The target is a lipoprotein from Cyanobacteriota.

Target sequence: MEPDSLPTEVILTYPRRSLGKINLDWTPQPGNYLNLEGQTYAVLERSHRYQYKLGGYQLQKIALYVQSAPNTADRSLYNGRWVVGDATCQFNAHSEIMRCAVNPDGPCDRCRHYEPSAAAG

Starting binder sequence: SPENWKPLKIIIFYPSGVREVIYRQYDPDDEEAVPEEIRRLLLELGIDPRLVDMQENLFPGGSMRVLITVN

All structures and outcomes described here are computed predictions, and none has been measured in an experiment.

The first step makes two mutations in the binder, N57L in strand 3 and R65N in strand 4, and gives a large predicted loss against the starting design, which serves as the initial reference. The binder's N57 hydrogen-bonds to the target's E45 and rests against E45 and S47, while its R65 only grazes E45. Leucine cannot make that side-chain bond, but the variant has no reliable pose, and neither mutation can be singled out as the cause.

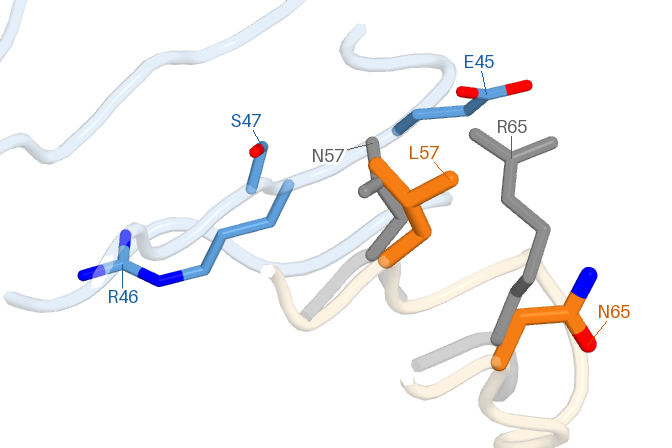
N57L and R65N near target E45, R46 and S47, with old side chains in gray, new ones in orange and target residues in blue. Only one of the repeated predictions is pictured each time, with dashes for its possible hydrogen bonds; a bond that most other predictions lack is treated as absent in the text.

Step 2, M54I in strand 3, leaves predicted binding about the same. Like methionine, isoleucine pairs its backbone with that of the target's Y50 and lies against the target's Y50 and Y57. This aromatic patch appears to accept either hydrophobic side chain. The reference keeps M54.

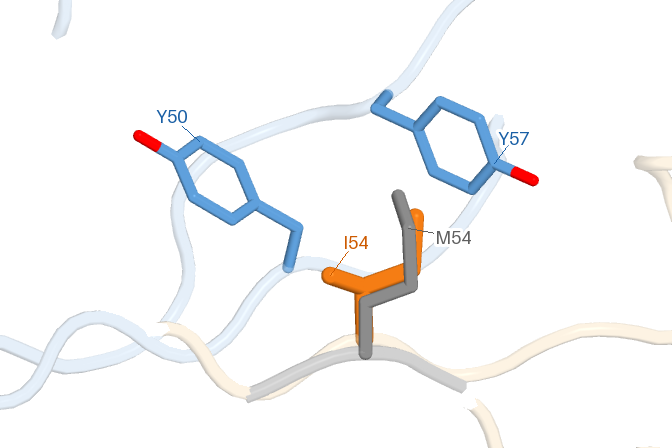
M54I beside the target's Y50 and Y57.

In step 3, V52L and E56L, both in strand 3, are predicted to diminish binding. The binder's L52 settles against target Y57, which valine only brushes, and its L56 keeps the backbone pairing with target H48 while adding contact with target Y50. However, binder M54 loses its packing against Y50, and binder L58 its packing against target R46. The new hydrophobic contacts may therefore come at the expense of existing ones.

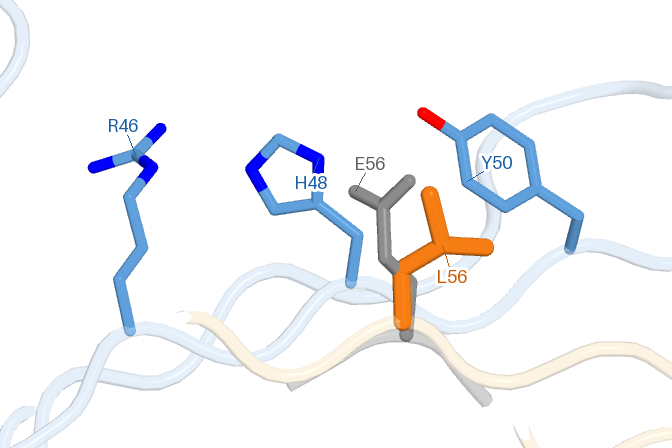
E56L with target residues R46, H48 and Y50.

Step 4 introduces E56Y alone, and the variant is predicted to bind more weakly. The tyrosine preserves the backbone hydrogen bonding to target H48 and reaches target Y50, while the side chain of binder L58 again comes away from target R46. Added contact with Y50 is evidently not enough. The ring may be too bulky here, or the removal of a negative charge near R46 may carry a cost.

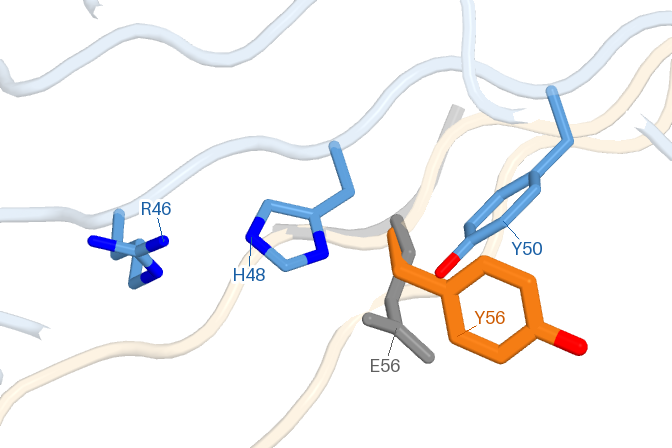
E56Y shown with R46, H48 and Y50 of the target.

With D53N in step 5, there is no appreciable predicted change. Whether aspartate or asparagine, this strand 3 residue makes only glancing contact with the target's Y50 and Q51, which suggests that its charge matters little. The starting design remains the reference.

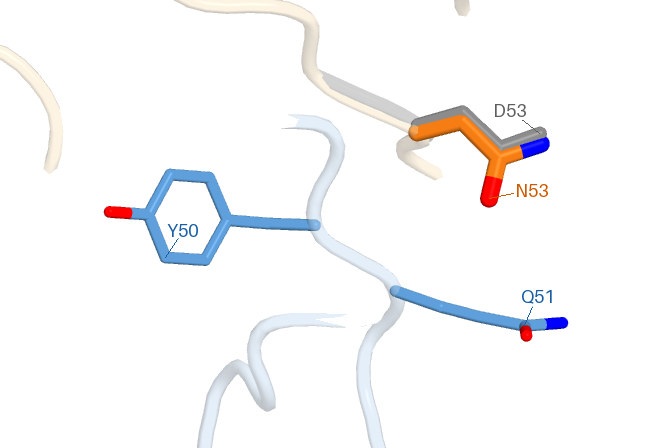
D53N next to target Y50 and Q51.

Step 6, P60L in the loop after strand 3, is predicted to boost binding. Both residues sit against the target's P30 and L44, but leucine also forms a backbone hydrogen bond with L44. Proline has no amide hydrogen and restricts the backbone, so leucine plausibly lets the strand pairing extend while still covering the hydrophobic patch. The gain comes even though binder N57 and L58 lose their packing against target S47 and R46, respectively. This variant becomes the reference.

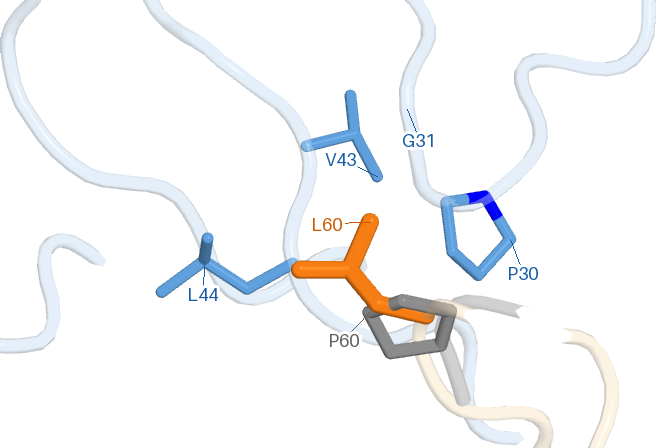
P60L among the target's P30, G31, V43 and L44.

In step 7, L43I in the binder's helix 1 is predicted to be neutral. Neither leucine nor its isomer makes lasting contact with the target from this position, and the reference is unchanged.

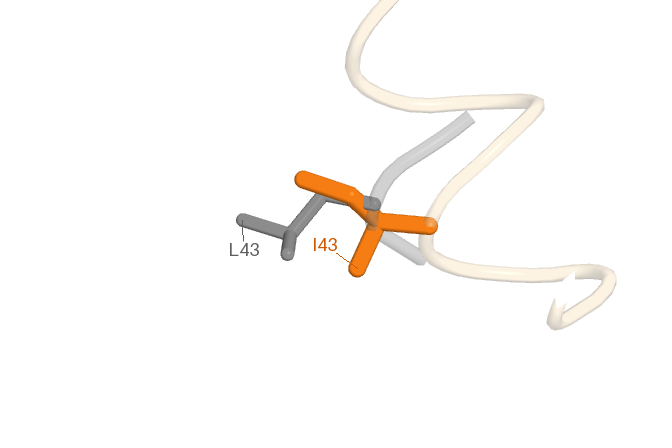
L43I in the binder, with no target residue close enough to draw.

Step 8 combines the loop mutations R50V and L60A, for a predicted loss. Valine at binder position 50 maintains the contact that arginine has with target Y52. Alanine at position 60, by contrast, hardly reaches target P30 and L44, and the backbone bond to L44 disappears. A new salt bridge from binder E56 to target R46 and restored packing by binder N57 and L58 do not compensate. Uncovering the hydrophobic patch is the likelier cause, although the two mutations are not tested separately.

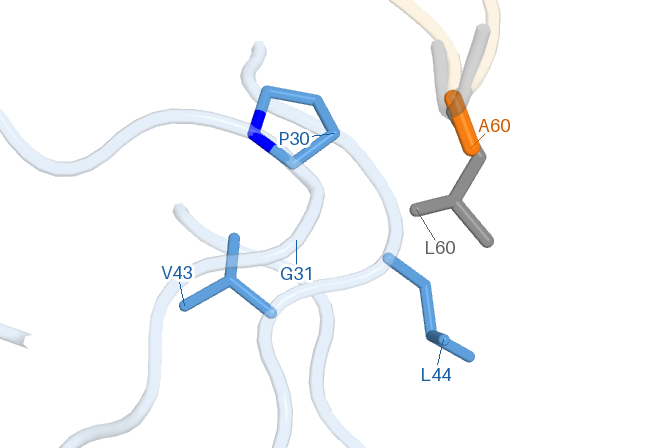
L60A with P30, G31, V43 and L44 of the target.

Step 9 pairs E56T in strand 3 with I68L in strand 4 and yields a predicted gain. Threonine retains the backbone pairing with target H48 and the contact with target Y50 that glutamate has in the reference, and adds a hydrogen bond to target S47 involving the backbone. Binder V52 also gains a backbone-mediated bond to target Y57, whereas position 68 has no stable target contact before or after. The preference of β-branched threonine for strands may help, but an indirect effect of L68 cannot be excluded. Both mutations are carried forward.

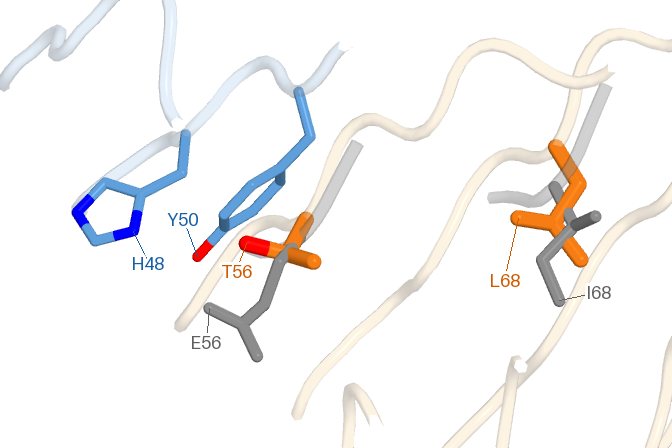
E56T and I68L, with the target's H48 and Y50.

In step 10, P49E in the loop before strand 3 and Q55V within the strand produce a large predicted loss. In the reference, binder P49 nestles against target Y52 and Y57, with a backbone hydrogen bond to the latter, and binder Q55 hydrogen-bonds to target S47. The variant cannot be placed on the target with confidence. A charge introduced at an aromatic patch and the removal of a polar side chain could each contribute.

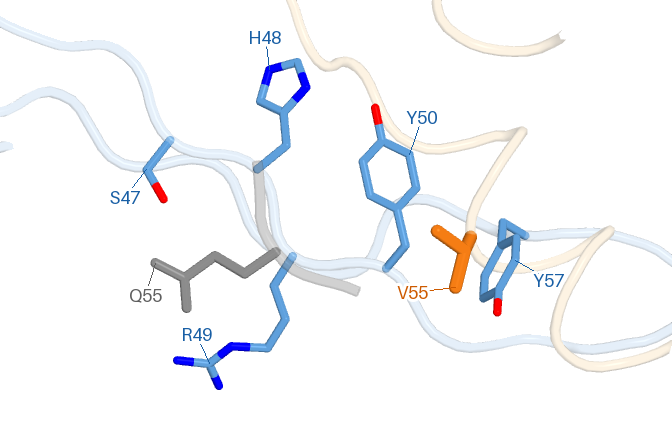
Q55V, with the variant laid onto the earlier design's pose, near target S47, H48, R49, Y50 and Y57.

The step 11 variant, carrying V52L and L58A in strand 3, is predicted to bind more weakly. Binder position 52 keeps its backbone bond to target Y57, and A58, like L58, touches target P30 and pairs with the backbone of target R46. The contacts thus do not explain the result. Alanine would bury less surface than leucine, but V52L, also present in step 3, may share the responsibility.

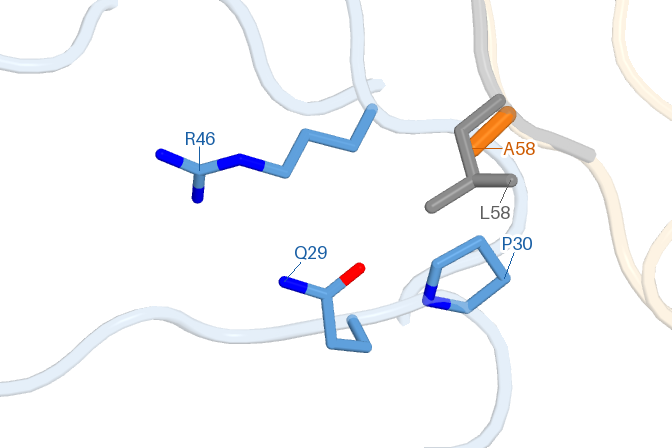
L58A beside target Q29, P30 and R46.

Step 12 makes E37S and L43I in helix 1, and the design is predicted to bind more tightly. Neither position holds a steady contact with the target, before or after. Elsewhere, binder E31 gains a salt bridge to target R46, binder R39 comes to lie on target Y57, and binder Q55 gains a hydrogen bond to target R49, while binder N57 loses one to target S47. A small adjustment of the helix could account for this. Since L43I alone is neutral in an earlier background, E37S or the combination is the probable source. Both mutations enter the reference.

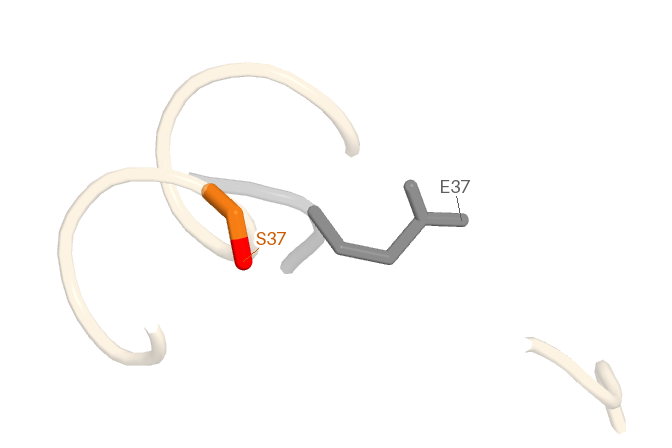
E37S in the binder, with no target residue near enough to be shown.

In step 13, M54Y and Q55D in strand 3 are predicted to diminish binding. In the reference, binder M54 pairs with the backbone of target Y50 and contacts the target's Y50 and Y57, while binder Q55 hydrogen-bonds to target S47 and R49 and lies along R49. The variant adopts a different pose in which neither new residue steadily engages the target. Tyrosine may be too large for the site, or aspartate too short to replace glutamine.

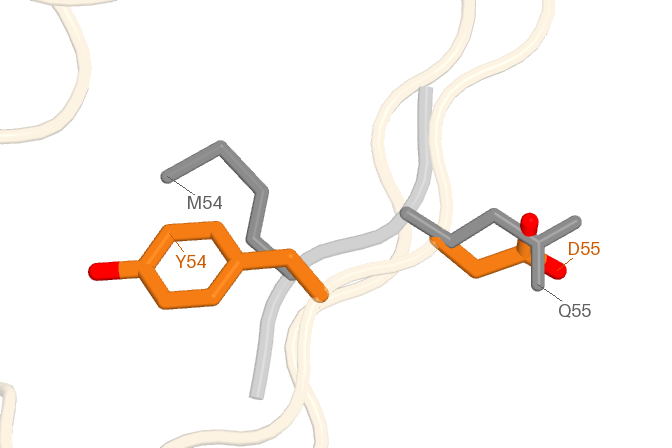
M54Y and Q55D, with the old binder laid onto the new pose and no target residue within drawing range.

Step 14, Q55I with L60M, brings a large predicted loss. The mutations affect the binder's hydrogen bonds to target S47 and R49 and its loop contact with target P30 and L44, and no dependable pose emerges. Methionine remains hydrophobic, whereas isoleucine gives up glutamine's amide. Together with step 10, this points to a need for a polar side chain at position 55, though no step changes that residue alone.

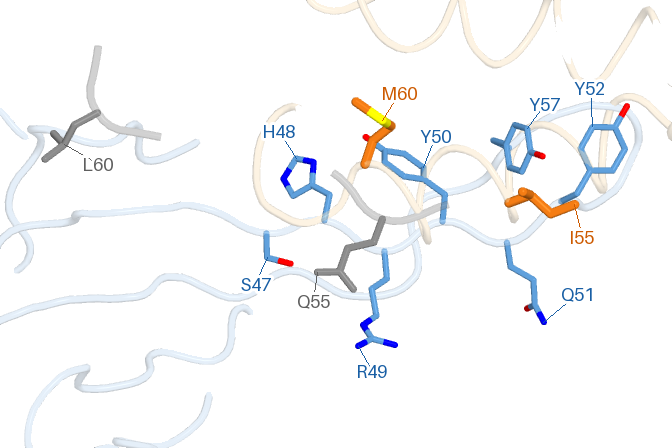
Q55I and L60M, with the variant laid onto the earlier design's pose and target S47, H48, R49, Y50, Q51, Y52 and Y57 drawn.

With the single mutation M54E in step 15, the binder is predicted to bind far more weakly. It moves to another pose, and position 54 loses both its backbone pairing with target Y50 and its packing against target Y50 and Y57. Given that isoleucine is tolerated here, the likely explanation is the cost of burying a carboxylate against these aromatic rings.

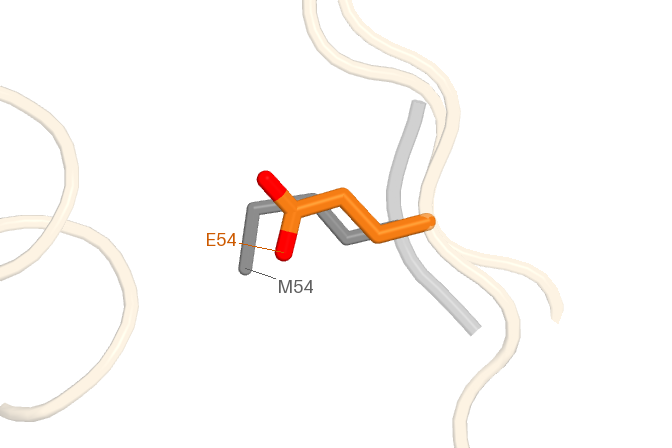
M54E, with the old binder superimposed on the new pose and no target residue close enough to draw.

Step 16 places T56P in strand 3 and results in a predicted loss. Threonine pairs with the backbone of target H48 and touches target Y50, but proline makes no persistent contact, and the binder sits differently. Proline cannot donate a backbone hydrogen bond and fits poorly within a strand, so it probably interrupts the pairing between the two proteins.

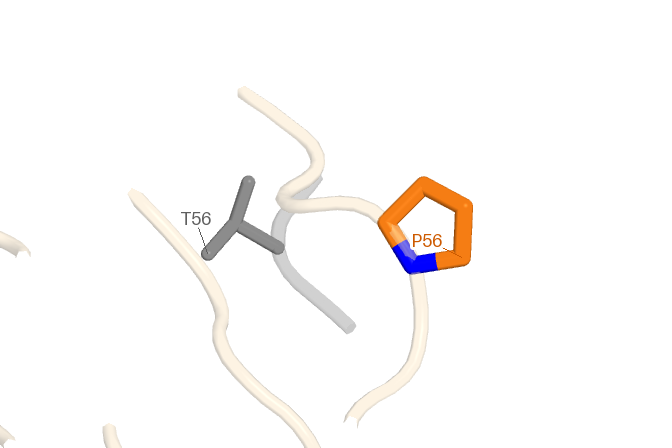
T56P, with the old binder laid onto the new pose and no target residue near enough to appear.

In step 17, Q55E together with T56P is also predicted to diminish binding. The pose again changes, and the two binder positions lose their contacts with the target's S47, H48, R49 and Y50. Because T56P has a similar effect by itself, this step says little about glutamate at position 55.

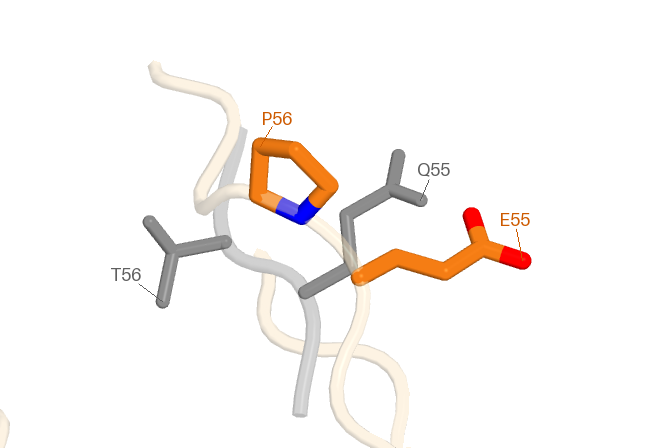
Q55E and T56P, with the old binder overlaid on the new pose and no target residue in drawing range.

Step 18 introduces T56E and N57E in strand 3, and the outcome is a predicted loss. Binder E56 keeps threonine's contacts with target H48 and Y50, and adds a hydrogen bond to H48 and a salt bridge to target R46. Binder E31 loses its own bridge to R46, however, so the arginine merely changes partners. At binder position 57, the hydrogen bond and packing with target E45 give way to a close approach of like charges. That repulsion may contribute, as may the reversal of E56T.

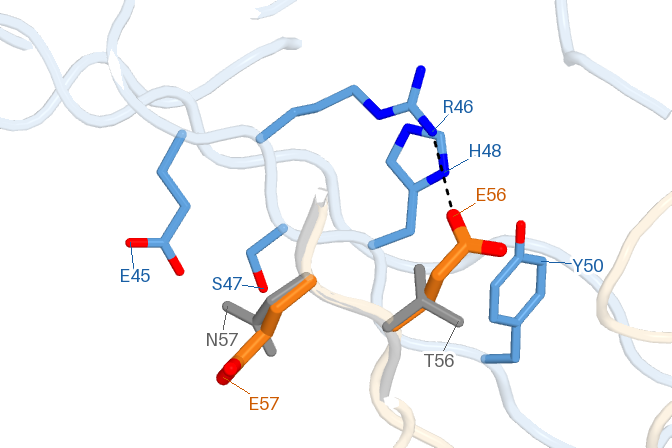
T56E and N57E facing target E45, R46, S47, H48 and Y50.

In step 19, N57Y makes little difference to predicted binding. The new binder tyrosine gives up asparagine's hydrogen bond and packing with target E45 and leans on target S47 instead. Binder T56 regains a backbone-mediated bond to S47, while binder Q55 and L60 lose their packing against target R49 and L44, respectively. These changes appear to balance. The bond to E45 thus seems replaceable, and its removal alone is unlikely to explain step 1. The reference keeps N57.

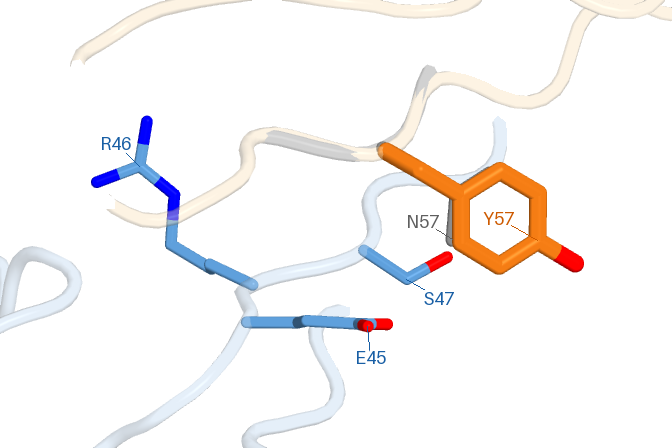
N57Y alongside the target's E45, R46 and S47.

The best design overall is that of step 12, which differs from the start by E37S, L43I, E56T, P60L and I68L. It shows a large predicted gain over the starting binder, and its interface is modelled with confidence.

Final binder sequence: SPENWKPLKIIIFYPSGVREVIYRQYDPDDEEAVPESIRRLLIELGIDPRLVDMQTNLFLGGSMRVLLTVN

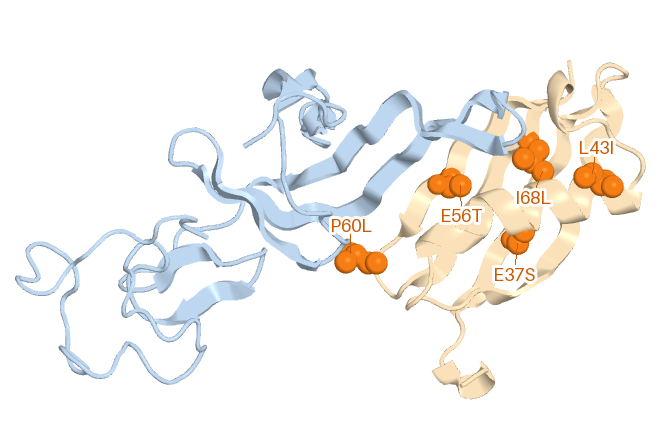
The whole final complex, with the target in pale blue, the binder in pale orange and side chains that differ from the start as orange spheres.

For this target, the predictions favor a binder strand that pairs with the target's strand, with binder positions 54, 56 and 58 bonded to the backbones of target Y50, H48 and R46. Hydrophobic contacts flank this pairing. At one end, the target's Y50, Y52 and Y57 form an aromatic patch covered by binder P49, R50 and M54 and by P35, R39 and L42 of helix 1, and either methionine or isoleucine suits position 54. At the other end, leucines at binder positions 58 and 60 are favored over the patch formed by target P30 and L44, with the clearest evidence at position 60.

Between these patches, the favored side chains are polar. Glutamine at binder position 55 reaches target S47 and R49, compact threonine fits position 56, and asparagine at 57 bonds to target E45, although tyrosine does about as well there. Binder E31 supplies a counter-charge for target R46. The predictions argue against glutamate at position 54 and against proline or tyrosine at 56. With less certainty, because the evidence comes from paired mutations, they also disfavor leucine at 52 or 56, tyrosine at 54, valine, isoleucine or aspartate at 55, a negative charge at 57 opposite target E45, and alanine at 58 or 60.